# An antibody Fv against ribosomal protein uL29

Our target was the large ribosomal subunit protein uL29 from an Acidobacteriota bacterium: MNKMKAEKVREMKAEDILDDINTLEKELMHLRMENRIGTAENPLEIRHKRRTIARMKTILGELERKQGE

Our starting antibody Fv, numbered sequentially along each chain, was: VH: QVQLQESGPGLVKPSETLSLTCTVSGGSLNSERDAWGWIRQPPGKGLEWIGSIDSSGSTNYNPSLKSRVTISVDTSKNQFSLKMNSMTAADTAVYYCARIALIRDYSVGVWSLSSPRYWGQGTLVTVSS VL: QSALTQPPSVSGAPGQRVAISCTGSSANIDPLSFFHWYQQLPRTAPKLLIYGDKSRFSGVPDRFSGSQSGTSASLVITGLQPEDEADYFCQSTDLSLNALVFGTGTKVTVL

Backbone model:
Amino acid sequence: MNKMKAEKVREMKAEDILDDINTLEKELMHLRMENRIGTAENPLEIRHKRRTIARMKTILGELERKQGE
Amino acid sequence: QVQLQESGPGLVKPSETLSLTCTVSGGSLNSERDAWGWIRQPPGKGLEWIGSIDSSGSTNYNPSLKSRVTISVDTSKNQFSLKMNSMTAADTAVYYCARIALIRDYSVGVWSLSSPRYWGQGTLVTVSS
Amino acid sequence: QSALTQPPSVSGAPGQRVAISCTGSSANIDPLSFFHWYQQLPRTAPKLLIYGDKSRFSGVPDRFSGSQSGTSASLVITGLQPEDEADYFCQSTDLSLNALVFGTGTKVTVL
């Protein structure tokens, strides 16, 4: 799983960041459902997606505040 | 800002080939986050996706039309095109070109078609003798 | 061959709430698929309203909202206005084929 660096996220359009957040949130919800029903999965993948989502949301907020200025 | 404009003949004879071009302004065909595609709508009916091409030149086609369809891109003119062979009366429709957003599965790195967010105005193509 | 199913029409009086369903099947729609919604006024191209299940596209009033459950989706219009009279299409992706799938369309009539 490739880690998305903050520098790369800041170069993205806000629309693209939101699309990626939405996709990661759906993937995360699916992974959590698999874990609950006993399907084997990687807990580190869940953690990495959560951290990536958090980073993207922070940067999206920064970009939206700058546009509102 | 991105604008798409269809061009091509409005009348096609049965069994002949439809050839349409979409000219893109206010944006580039090079983004890995976009595909460029065609969608049609017979008069008074619903929308049918025809196919698309991404920045790598990879194409995806509606399985029901795949044998008759070719989509290509000309990056030097910022255009993409549709050719559809063996036209019949059932192919009479308004043809739209569109910029289709791609979304990425971060676990596998595969791009998937998502939503056509920008559409051309559409061009009516009538198939008649 | 596997259009998303929508009711052919719905109606409401000005100010009321209408809901449009969009029903997919596990044969063509994956739980990870997103749903999108388009408004089509007469003789015009469709315009994106909602993408990614519930995100409003730029310039779309907040009286339009979307939701998703399993392989189905819903568009809700609150505070119905005369200009909302139009055709509405849902759309998703068959992820196994990487193919767009449109709904059958719903005519909204404002009474």

The site was largely helical. Target D16, D19, D20 and E27 gave it an acidic character, with N22, T23, L24, K26 and H30 among and beside them, and E45 and K49 on another helical stretch. Every structure and outcome here was computed by a prediction model, and none was measured.

## The light-chain loops and CDR-H3

We began with light-chain L32→W, and predicted binding declined. The leucine in CDR-L1 had rested against target K26 and H30, whereas tryptophan kept only H30. Perhaps the rigid ring fitted less well along the lysine.

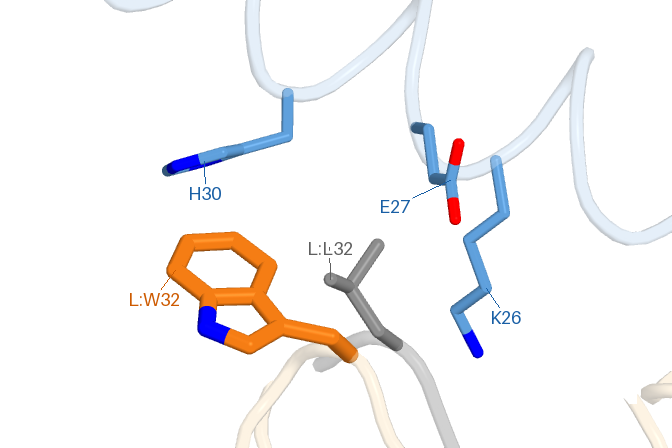
Light-chain L32→W beside target K26, E27 and H30, with the old side chain gray, the new one orange and target residues blue. Dashes in these pictures mark polar contacts in a single prediction; the discussion ignores those that don't recur across predictions.

Heavy-chain Y106→K/light-chain G52→Y was expected to leave affinity about intact. In CDR-H3, Y106 had touched target M4, D20 and L24 and hydrogen-bonded to D20. Lysine instead lay against target E27 and formed a salt bridge with E45, uncomfortably near K49. The new CDR-L2 tyrosine reached target D19 and N22, hydrogen-bonding to D19. Gains and losses may have cancelled.

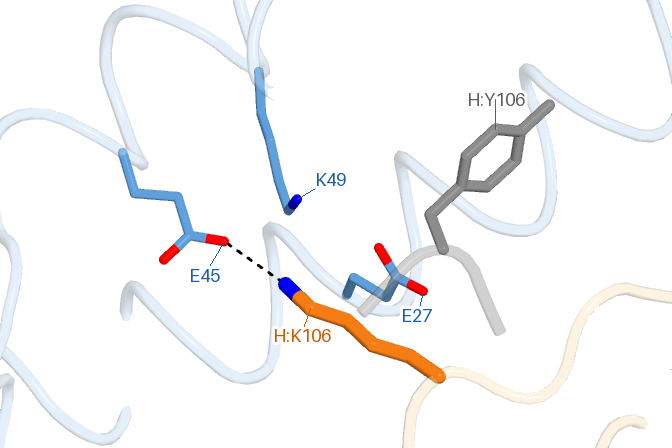
Heavy-chain Y106→K with target E27, E45 and K49, the old binder laid onto the new pose.

Light-chain F34→E was a probable severe impairment. This CDR-L1 phenylalanine had covered target N22, T23 and K26, and the mutant could not be placed with confidence. Trading a broad nonpolar ring for a charge likely removed an important support.

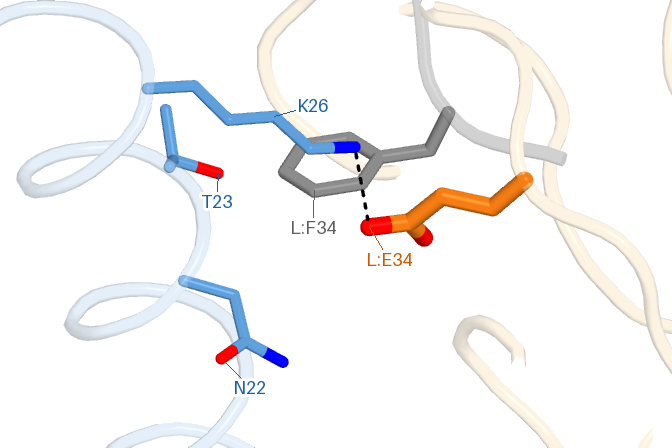
Light-chain F34→E with target N22, T23 and K26.

With heavy-chain R104→K, modelled binding held steady. Both side chains only grazed target T23 and E27, and both were positive. Heavy-chain R117 lost its salt bridge to target E15, at no apparent cost.

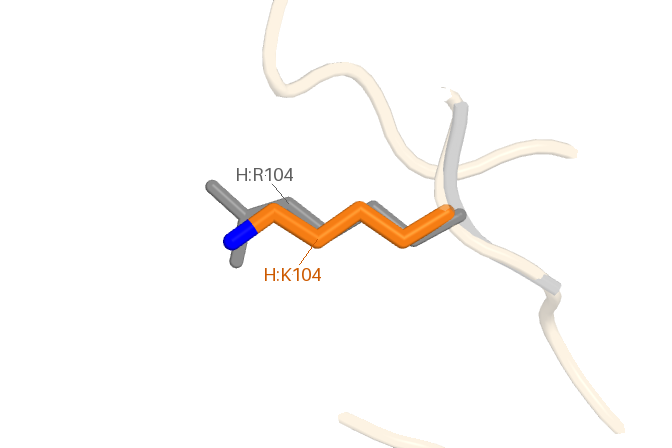
Heavy-chain R104→K, with no target residue close enough to be drawn.

For heavy-chain D105→N/light-chain S55→A, predicted affinity was higher. D105 had sat near target E27, acid against acid. Asparagine removed that repulsion, and neighbouring heavy-chain Y106 gained a backbone hydrogen bond to E27. In CDR-L2, serine had brushed target L18 and N22, and alanine brushed only N22. Charge relief was a plausible explanation, but neither swap was tested alone. This mutant became the working design.

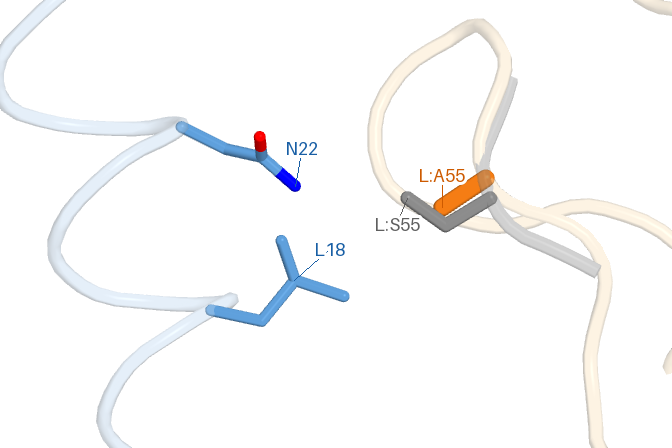
Light-chain S55→A with target L18 and N22.

## Around the acidic stretch

Next came heavy-chain R117→E, and the predicted outcome was a steep decline. This CDR-H3 arginine had formed salt bridges with target E15 and D19. Reversing its charge presumably turned attraction into repulsion, and the model found no reliable way to dock the mutant.

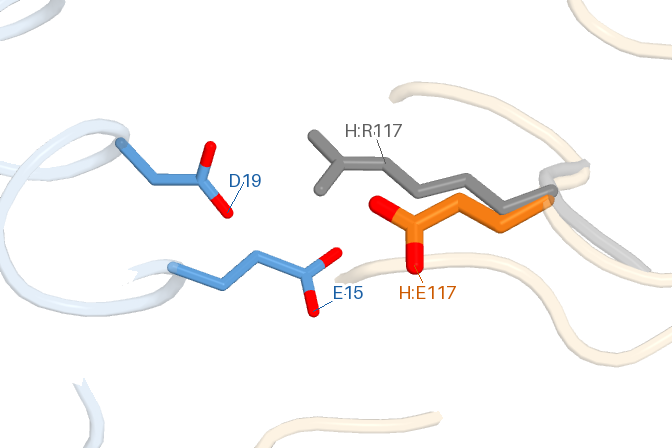
Heavy-chain R117→E with target E15 and D19, the mutant laid onto the earlier design's pose.

Heavy-chain R33→Y was expected to lower affinity. From CDR-H1, arginine had paired with target D16 and D20. Tyrosine leaned on target M12 and D16, and light-chain P31 gained a backbone hydrogen bond to target H30. Evidently these did not make up for the lost salt bridges.

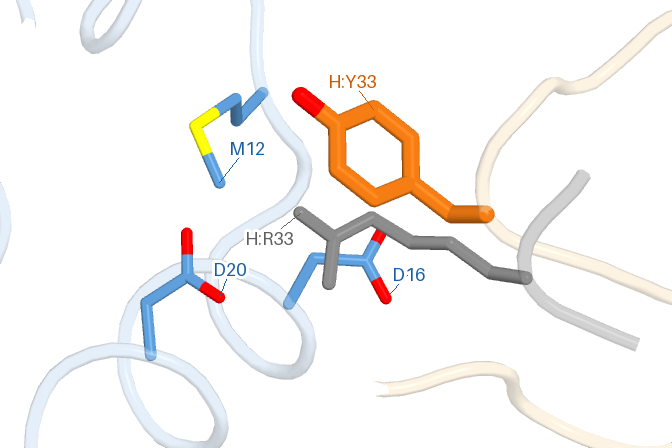
Heavy-chain R33→Y with target M12, D16 and D20.

Heavy-chain S107→L/light-chain Y51→W was a probable impairment. The CDR-H3 serine had hydrogen-bonded to target E45 and K49, and leucine, with no hydroxyl to offer, settled against target E27. The framework tryptophan pressed on target L18 and D19, which tyrosine had only skimmed. The lost hydrogen bonds may have outweighed the added packing, though either swap could have been responsible.

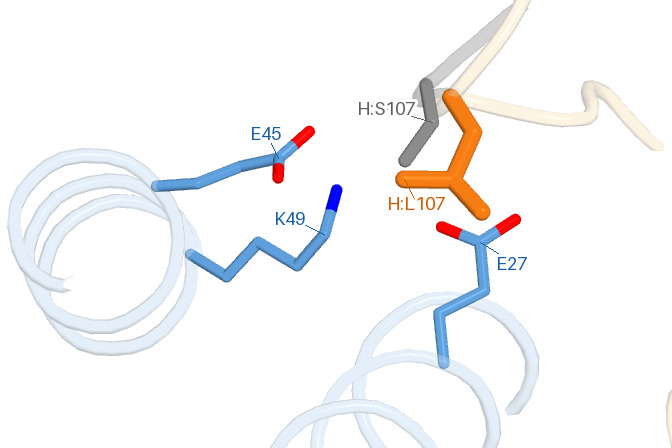
Heavy-chain S107→L with target E27, E45 and K49.

With heavy-chain I103→L, computed binding improved. Isoleucine had made only glancing contact with target T23. Leucine nestled against target D19, while light-chain L32 picked up target E27. The two side chains are the same size, so moving the branch point probably gave a better fit. We carried this swap into the working design.

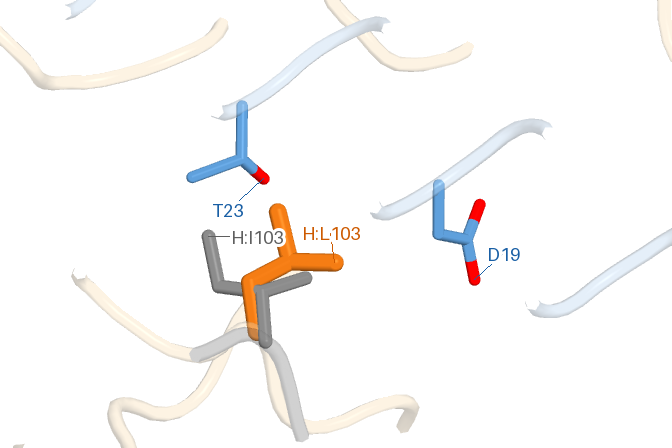
Heavy-chain I103→L with target D19 and T23.

## The surface around target N22, T23 and K26

For heavy-chain R117→N/light-chain F34→N, predicted affinity was far lower. N117 held no lasting contact where arginine had paired with target E15 and D19. The pose shifted, and N34 hydrogen-bonded to target D19, N22, T23 and K26. Those bonds apparently could not replace the ring and the charge together, and we could not divide the loss between the swaps.

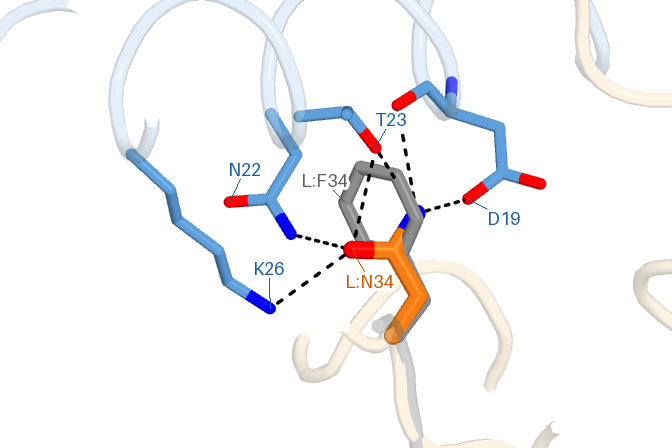
Light-chain F34→N with target D19, N22, T23 and K26, the old binder laid onto the new pose.

Light-chain F34→E came up again, now on the updated working design, and modelled binding fell sharply. This time glutamate could be seen hydrogen-bonding to target T23, but the ring's packing across N22, T23 and K26 was gone. Heavy-chain R99 also ended up near the like-charged target K13.

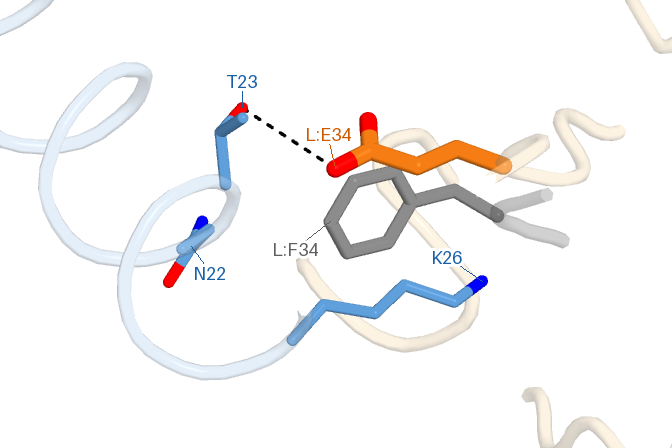
Light-chain F34→E in the updated working design, with target N22, T23 and K26.

Light-chain F34→D was expected to weaken binding greatly. Aspartate formed a salt bridge with target K26, which sounds attractive, yet it gave up the ring's coverage. Taken together, these mutants suggested that the spot needed nonpolar surface, even though the target residues beneath it were polar.

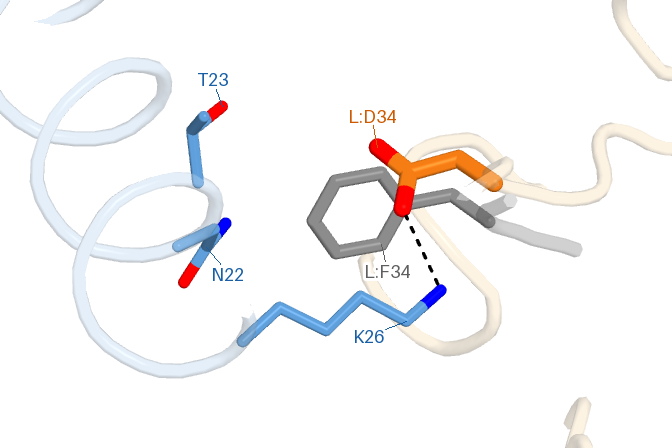
Light-chain F34→D with target N22, T23 and K26.

## CDR-H3 and CDR-L1

Heavy-chain Y118→F was a probable wash. This CDR-H3 tyrosine had just reached target E15, and phenylalanine made no persistent contact. Heavy-chain R117 again let go of E15, suggesting that D19 was its more important partner.

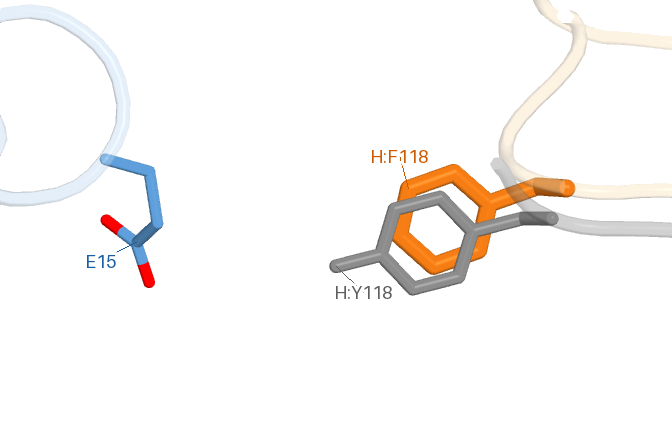
Heavy-chain Y118→F with target E15.

With light-chain S33→A, predicted binding stayed about level. This CDR-L1 residue hydrogen-bonded to target K26 through its backbone, which alanine did equally well. The serine hydroxyl seemed dispensable.

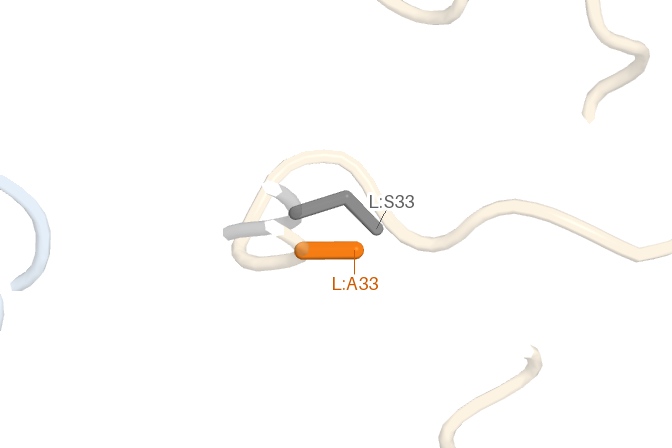
Light-chain S33→A, with no target residue close enough to be drawn.

For heavy-chain N105→K/light-chain S33→A, computed affinity was essentially unchanged. Alanine again kept the backbone bond to target K26. Asparagine had skirted target T23 and E27, and lysine skirted only E27, forming no salt bridge. Merely putting a positive charge near an acid seemed to earn nothing.

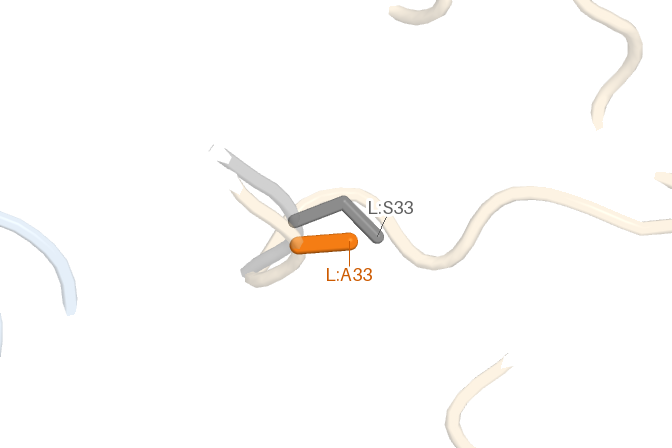
Light-chain S33→A from the paired swap, with no target residue close enough to be drawn.

Then came heavy-chain Y106→F, and the predicted outcome was an improvement. Tyrosine had lain against target D20 and L24 and hydrogen-bonded to D20. Phenylalanine lost that bond but spread its contact over target D20, T23, L24 and E27, keeping the backbone bond to E27. Light-chain P31 also came to rest on target H30. Without its hydroxyl, the ring could probably seat more snugly. This mutant became the working design.

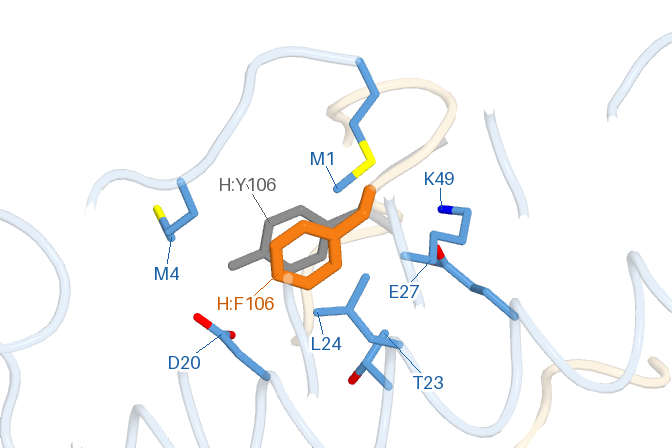
Heavy-chain Y106→F with target M1, M4, D20, T23, L24, E27 and K49.

## The whole interface

The best design overall carried heavy-chain I103→L/D105→N/Y106→F and light-chain S55→A. It was predicted to bind far better than the start, with a confidently modelled interface.

Its sequence was: VH: QVQLQESGPGLVKPSETLSLTCTVSGGSLNSERDAWGWIRQPPGKGLEWIGSIDSSGSTNYNPSLKSRVTISVDTSKNQFSLKMNSMTAADTAVYYCARIALLRNFSVGVWSLSSPRYWGQGTLVTVSS VL: QSALTQPPSVSGAPGQRVAISCTGSSANIDPLSFFHWYQQLPRTAPKLLIYGDKARFSGVPDRFSGSQSGTSASLVITGLQPEDEADYFCQSTDLSLNALVFGTGTKVTVL

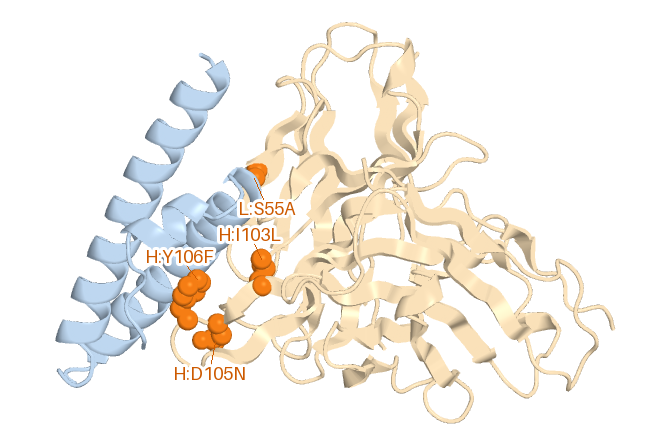
The whole final complex, with the target pale blue, the binder pale orange and the side chains that differ from the start as orange spheres.

So what did this target want? The predictions favored arginines at heavy-chain 33 and 117, paired with target D16 and D20 and with D19, respectively. They favored nonpolar side chains of the right shape along the helix: phenylalanine at light-chain 34 and heavy-chain 106, and leucine at light-chain 32 and heavy-chain 103. On evidence from paired swaps only, they also leaned toward serine at heavy-chain 107, facing target E45 and K49, and no acid at heavy-chain 105. Heavy-chain 104 and 118 and light-chain 33 tolerated conservative changes.

The predictions argued against a polar or acidic residue at light-chain 34, an acid at heavy-chain 117, tyrosine at heavy-chain 33 and tryptophan at light-chain 32. Above all, they favored keeping the light-chain ring over target N22, T23 and K26, since no hydrogen bond or salt bridge tried there made up for it.